# Mutating a minibinder against a DUF1093 domain-containing protein

The target is a DUF1093 domain-containing protein.

Target sequence: MKKLVGAIALLLLLFGGYKGYEYYDQTYKSQVAYAKVPEAVPPLTDTLDGSGEKVRGLKSYDYDLNFVTKDGKTIQLGYTISSENPTPFEPNSYVKAEVSQKRVTSGPTAIDENQVPEDVLTKLK

Starting binder sequence: SEEDEEDLKEIIKLIKEVLKTNEEKLKEDKKEAEKEYNQYLKEGPQVDDFPGMSLDLVLEDITVFYILLSILQIAQVLLSFA

The two are predicted to dock like this:
Amino acid sequence: MKKLVGAIALLLLLFGGYKGYEYYDQTYKSQVAYAKVPEAVPPLTDTLDGSGEKVRGLKSYDYDLNFVTKDGKTIQLGYTISSENPTPFEPNSYVKAEVSQKRVTSGPTAIDENQVPEDVLTKLK
Amino acid sequence: SEEDEEDLKEIIKLIKEVLKTNEEKLKEDKKEAEKEYNQYLKEGPQVDDFPGMSLDLVLEDITVFYILLSILQIAQVLLSFA
């Protein structure tokens, strides 16, 4: 029993270590990615707080963007523009961001088409 | 063995206590984080990526923290019987 219990404890620690590393990699390890803004502008809606209540004076555009990394991976992520008078992204324009597997970590920022790597641009079009 | 049976019962009891305690703490910490986020929105509402992503990130970090803590504490229980 003592050897079996010790072996189980060791396996549990290895599993926990692996899942912790996986979480860190997926959440905080970010990379440059590019997206094409859809033709359709999402509806302008009231900004909601974490409890689902309206935040007075704020409006939002809720985007769902398909990011393509420099190595050709596609990552679909949400991004919301919120302010008193938000400006939507320009339809069919290109944006550059830093993304992890789970979130946008920096940006998105509008860029010219000629600033998108050609192999990435092919996947966005 | 009767000794092994008693050890197993105690291990299960302690594991259940770890999971229950951490579940309660997880719920409390998530509630507190959401309360602070809602207060932030009321006091200074410029809501771009940061507030939404920051709350989701904080909630997921809290969740992962308690999962990892539970794994560690269960391993400690097991090692105390090894």

Every structure and binding outcome described here is computed rather than measured.

## The binder's second helix and nearby positions

What consequence do the binder mutations P45→V and V64→L have for binding?

Binding is predicted to weaken. In the starting design, which serves as the parent, loop residue P45 rests against target L58, and V64 in helix 2 meets target Y23. The candidate cannot be placed reliably on the target, so its contacts are unknown and neither mutation can be singled out. The parent stays.

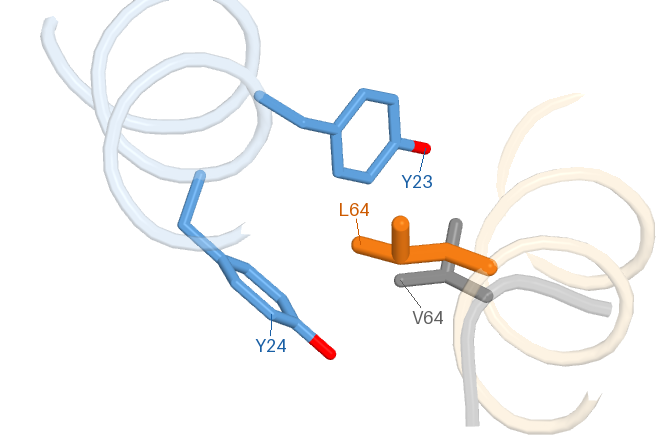
V64→L beside target Y23 and Y24, with the old side chain gray, the new one orange and the target's residues blue. These views use one predicted model apiece and draw its polar contacts as dashes; only those that persist from model to model count as bonds in the text.

In which direction do E34→H and D61→P shift affinity?

Predicted affinity drops, and neither is kept. In helix 1, E34 only grazes target G50, whereas H34 lies against target S51. In helix 2, P61 loses the aspartate's hydrogen bonds to target Y23 and Y28, and binder L68 leaves target G16. Proline has no polar side chain and tends to disrupt helices, making it the likelier cause.

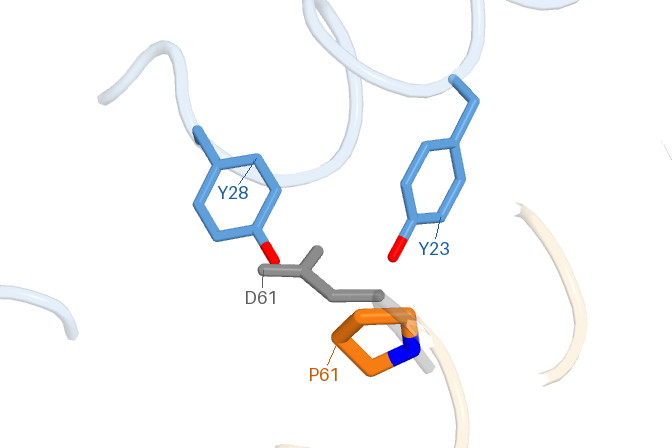
D61→P with target Y23 and Y28.

If you try D49→W and A75→V in the binder, what outcome would you anticipate?

Essentially no change is predicted, so the parent stays. The binder's loop residue D49 brushes target Y79 and T80, and tryptophan finds no lasting partner. In helix 2, V75 keeps alanine's contact with target L13 and adds target A9. A small hydrophobic side chain seems to fit here, although the extra contact brings no evident benefit.

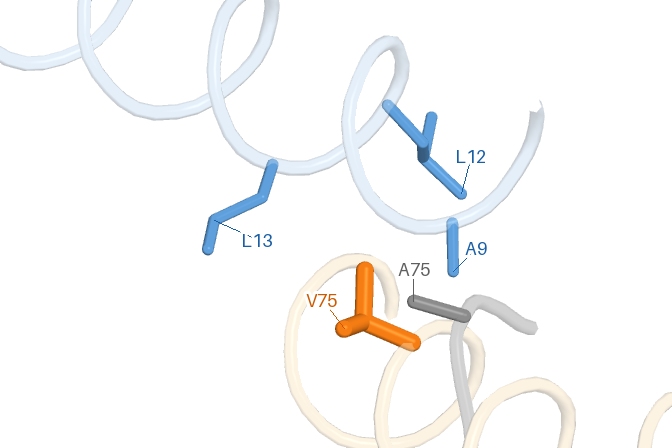
A75→V with target A9, L12 and L13.

What do I11→V and D61→Y do to binding?

Modelled binding becomes far weaker, and both are discarded. I11 in helix 1 has only a marginal contact with target M1, while D61 hydrogen-bonds to target Y23 and Y28. The candidate has no dependable placement. Exchanging a compact carboxylate for a bulky ring plausibly costs those bonds, though shortening I11 could also contribute.

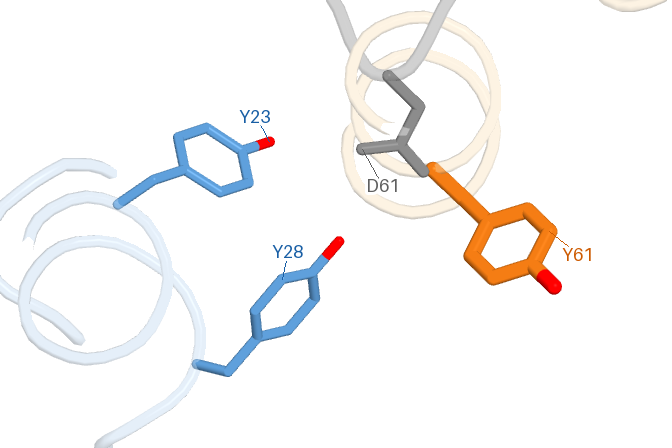
D61→Y with target Y23 and Y28.

Which way does A75→R move affinity?

Downward, by prediction, so alanine stays. A75 sits against target L13, on a hydrophobic stretch of the target's helix. No trustworthy bound arrangement emerges with arginine, but a long, charged side chain is probably ill suited to this close, nonpolar contact.

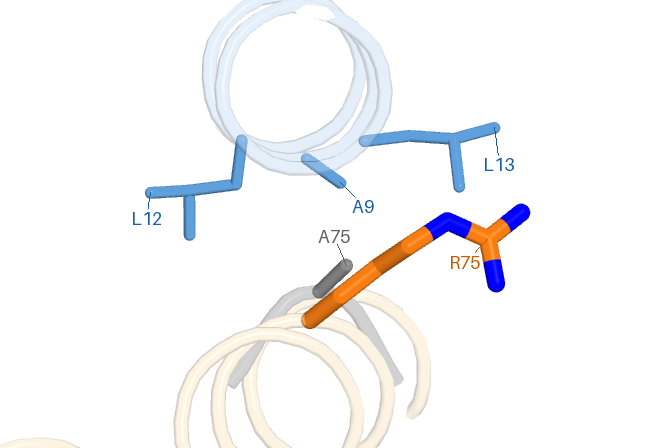
A75→R with target A9, L12 and L13.

What would you expect from A75→M?

A large decline is predicted, and alanine stays again. Its contact with target L13 cannot be compared with methionine's, because the candidate's placement is uncertain. Methionine is hydrophobic, so charge alone cannot explain the results here. With valine apparently tolerated and both long side chains disfavored, limited room is a reasonable inference.

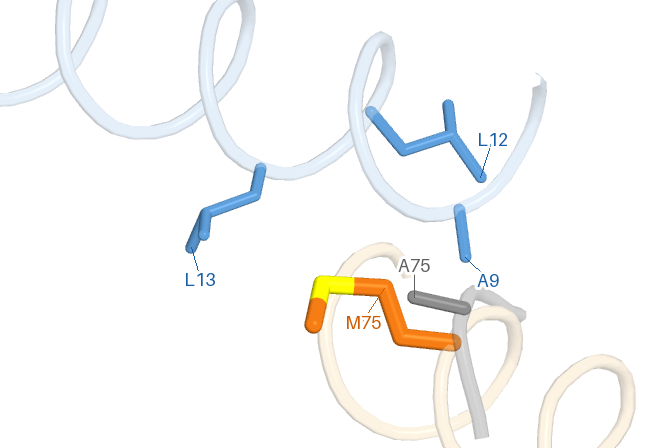
A75→M with target A9, L12 and L13.

How do L55→Q, L57→R and L78→Q affect binding?

Predicted binding is much weaker, and the parent stays. Along helix 2, L55 skims target G50, L57 contacts target Y28 and R103, and L78 nestles among target V5, I8 and A9. The candidate cannot be positioned with confidence. Arginine might repel target R103, and glutamine would bring a polar amide to L78's hydrophobic patch, but their effects cannot be separated.

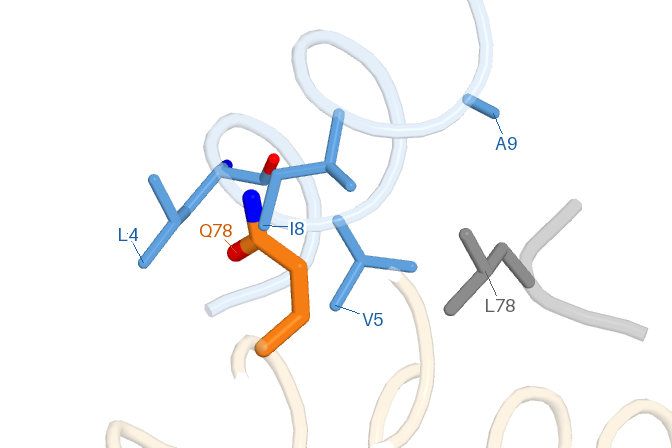
L78→Q with target L4, V5, I8 and A9, with the candidate laid onto the parent's pose.

## Around the target's loops, and the binder's tail

Does L55→Y shift affinity, and in which direction?

Predicted affinity rises, and this candidate becomes the parent. Where leucine hardly reaches target G50, tyrosine settles against it, and binder E34 also closes in on G50. Glycine leaves the loop's backbone exposed, which may offer a good surface for a flat ring.

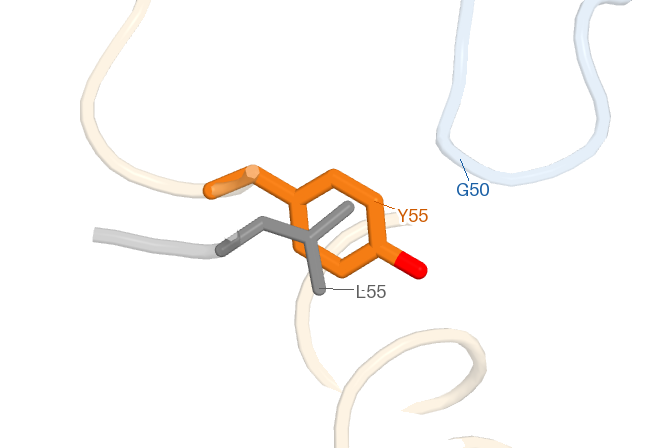
L55→Y with target G50.

If you try F50→Y, what should happen to binding?

The prediction is essentially unchanged, and phenylalanine stays. In the parent, this binder loop residue lies against target S82 and S83, sharing a backbone-to-backbone hydrogen bond with S82. Tyrosine keeps no consistent target contact, which suggests that these interactions contribute little.

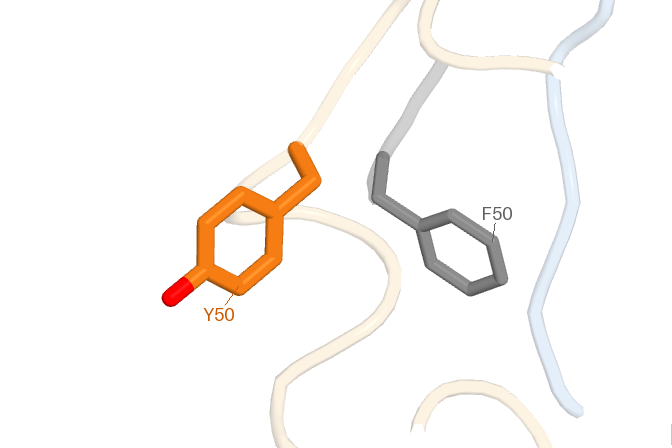
F50→Y with the parent laid onto the candidate's pose, and no target residue near enough to draw.

What consequence do E34→Y, E60→K and A82→G have?

Computed binding becomes far weaker, and none is kept. Y34 preserves glutamate's contacts with target G50 and S51 and adds a hydrogen bond to S51, but binder Y37 loses target D49. In helix 2, K60 still meets target Y23, yet gives up salt bridges to target K102 and R103 and puts a positive charge near K102. Terminal residue 82 remains at the interface's fringe. The charge reversal is the leading suspect, though it is not isolated.

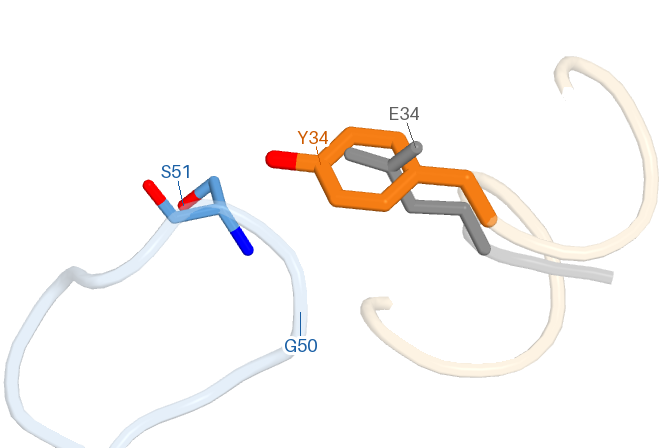
E34→Y with target G50 and S51.

In which direction does Y37→N move affinity?

Affinity is predicted to fall, so tyrosine stays. From helix 1, Y37 covers target D49 and G50. Asparagine holds no stable contact, and the binder shifts on the target. The broad ring probably helps seat this helix on the loop, which the short amide seems unable to reach.

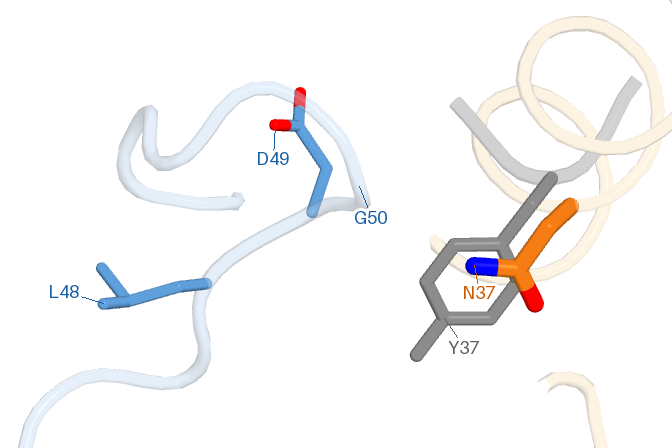
Y37→N with target L48, D49 and G50.

What would you anticipate from A82→G alone?

A decline is predicted, and the parent stays. The binder's last residue grazes target K2 and G6 as alanine, and K2 and V5 as glycine, which explains little. Far away, binder E60 loses its salt bridge to target R103. Glycine might loosen the end of helix 2, but that link is speculative.

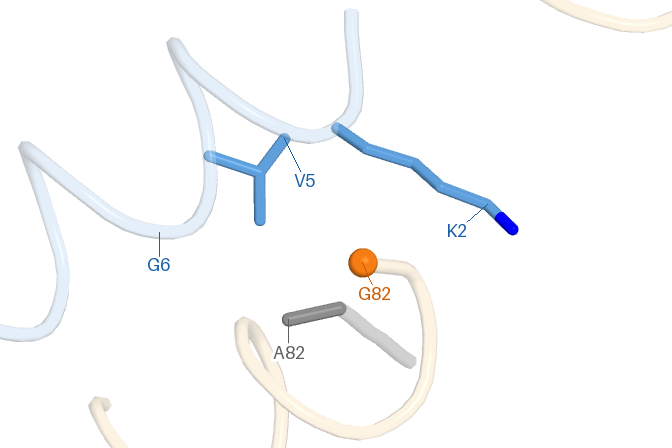
A82→G with target K2, V5 and G6.

What do V47→K, D48→G and Y55→G do to binding?

Predicted binding is about the same, so none is carried forward. In the binder's loop, K47 loses valine's faint contacts with target S83 and E84, while position 48 still brushes target S82 and S83. G55 gives up target G50, and binder E34 loses its hydrogen bond to the backbone of target S51. Meanwhile, binder F50 gains target L58, perhaps compensating. A ring at 55 appears dispensable in this combination.

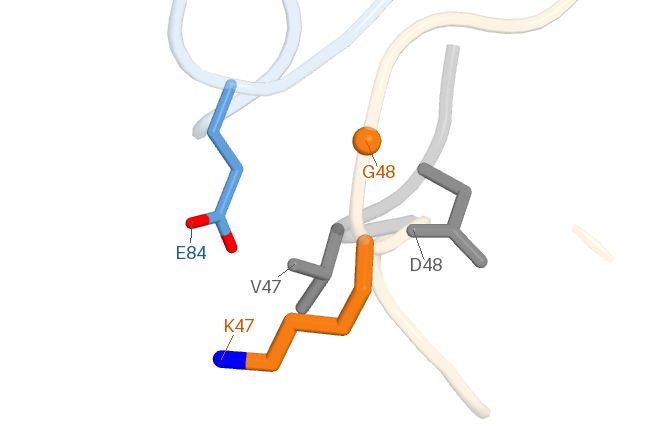
D48→G and V47→K with target E84.

Which way do D48→N, Y55→F and L57→D shift affinity?

Computed affinity goes up, and all three enter the parent. N48 loses the light contacts with target S82 and S83, and F55 rests on target G50 as tyrosine does. D57 retains leucine's packing and backbone hydrogen bond with target R103 and adds a salt bridge to it. That charge pairing is the most plausible source of the gain, although no candidate tests it alone.

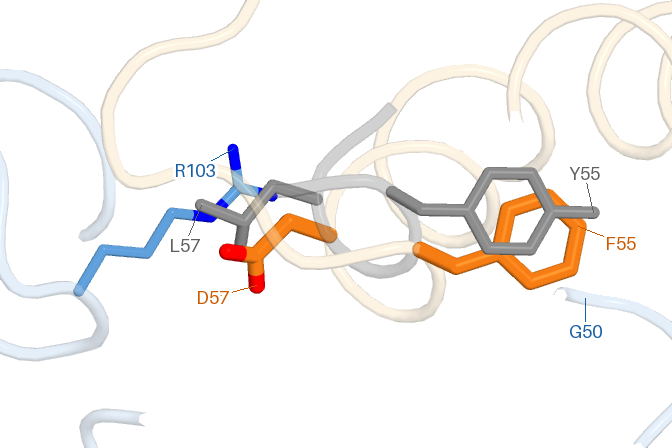
L57→D and Y55→F with target G50 and R103.

If you try D4→E, D29→E and N38→Y, all in helix 1, what would you expect?

Essentially no change is predicted, and the parent stays. Position 4 keeps target M1, and position 29 stays clear of the target. Y38 retains target D49, adds target V55, and trades a hydrogen bond to the target backbone at G50 for one at L48. Binder E34 rearranges its contacts, binder K42 gains target L58, and binder F55 loses target G50. Gains and losses may simply cancel.

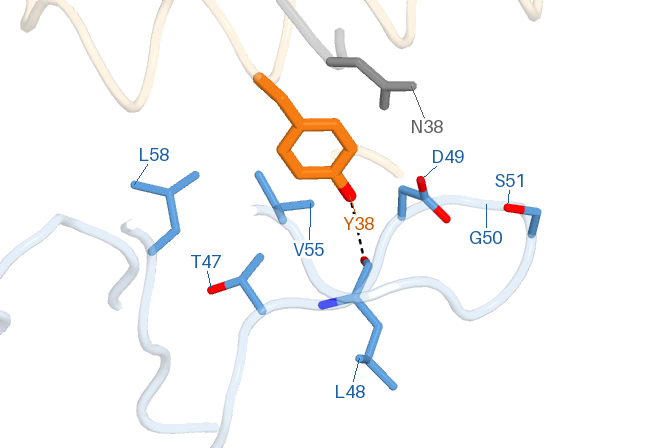
N38→Y with target T47, L48, D49, G50, S51, V55 and L58.

## Along the target's N-terminal helix

How do K13→R and I67→F affect binding?

Binding is predicted to strengthen, and both join the parent. Position 13 in helix 1 has no persistent target contact with either side chain. I67 in helix 2 has none either, while F67 just reaches target F15 and K19. The larger ring may extend the interface's edge, but such light contacts do not fully explain the gain or establish which mutation supplies it.

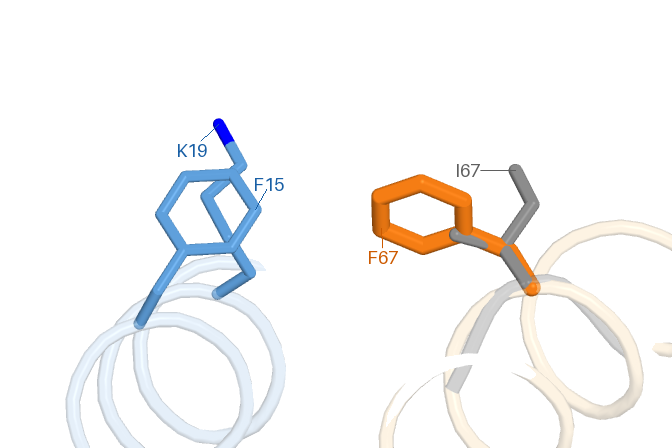
I67→F with target F15 and K19.

In which direction do I71→L and L72→K shift affinity?

In neither, by prediction, so the parent stays. In helix 2, I71 spans target L12, F15 and G16, whereas leucine keeps only F15. K72 loses a glancing contact with target L13. New contacts may offset these losses: binder P45, L68 and A75 pick up target L58, G16 and A9, respectively.

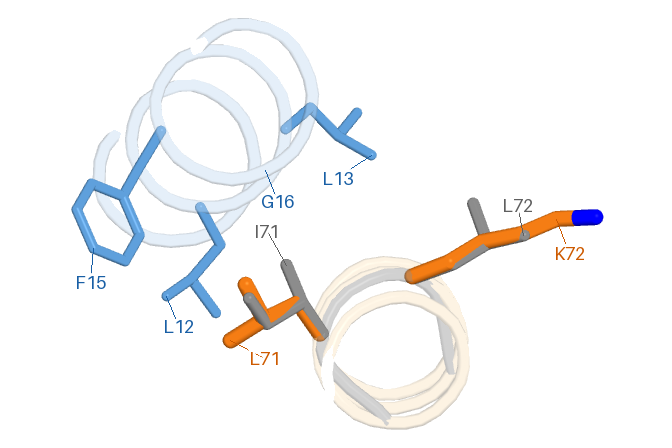
I71→L and L72→K with target L12, L13, F15 and G16.

What outcome would you anticipate from I71→M, L79→F and F81→W?

Predicted binding declines, and none is kept. M71 retains target L12, F15 and G16. Further along helix 2, F79 adds target L10 and L13 to A9, and W81 presses against target M1, K2 and V5, where phenylalanine only skims the latter two. Binder L68 gains target G16, but binder D4 loses target M1 and binder L78 loses target I8. The added bulk may disturb the fit between helices even as it creates contacts.

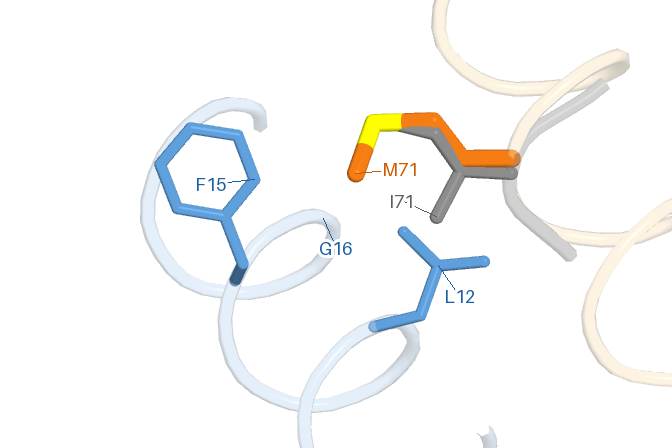
I71→M with target L12, F15 and G16.

## The interface as a whole

The best design carries K13→R, D48→N, L55→F, L57→D and I67→F, and is predicted to bind far better than the start, with a confidently modelled interface.

Final binder sequence: SEEDEEDLKEIIRLIKEVLKTNEEKLKEDKKEAEKEYNQYLKEGPQVNDFPGMSFDDVLEDITVFYFLLSILQIAQVLLSFA

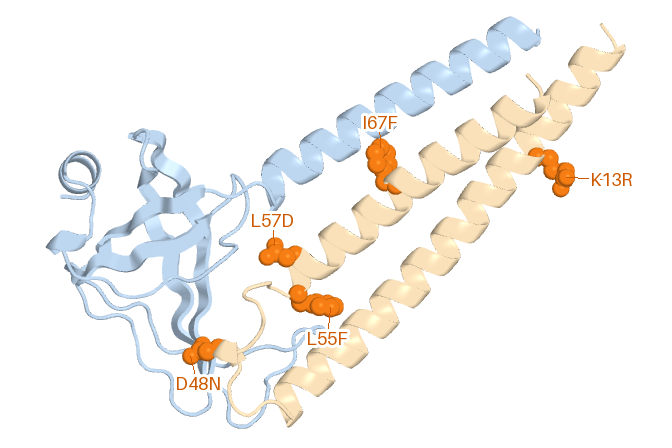
The whole final complex, with the target pale blue, the binder pale orange and the side chains that differ from the start as orange spheres.

Against the target's N-terminal helix, the predictions favor a close-fitting hydrophobic face, supplied by binder V64, L68, I71, I74, A75, L78 and L79. Position 75 does best with a small side chain, alanine or perhaps valine, and poorly with arginine or methionine. An aromatic ring at the edge position 67 may help, whereas combinations that make 78 polar or enlarge 79 and 81 fare worse.

Near target K102 and R103, the predictions favor acidic binder residues at 57, 60 and 61. All three form salt bridges in the final model, and D61 also hydrogen-bonds to target Y23 and Y28. Every candidate that replaces D61 or puts a positive charge at 57 or 60 is predicted to bind more weakly, although each carries other mutations too.

At the target loop around D49 and G50, the predictions favor tyrosine at binder position 37, supported by hydrogen bonds from E34 and N38 and packing from L41. An aromatic residue at 55 is favored over leucine, though it does not seem essential. They disfavor shrinking Y37 to asparagine and, at the binder's far end, replacing A82 with glycine.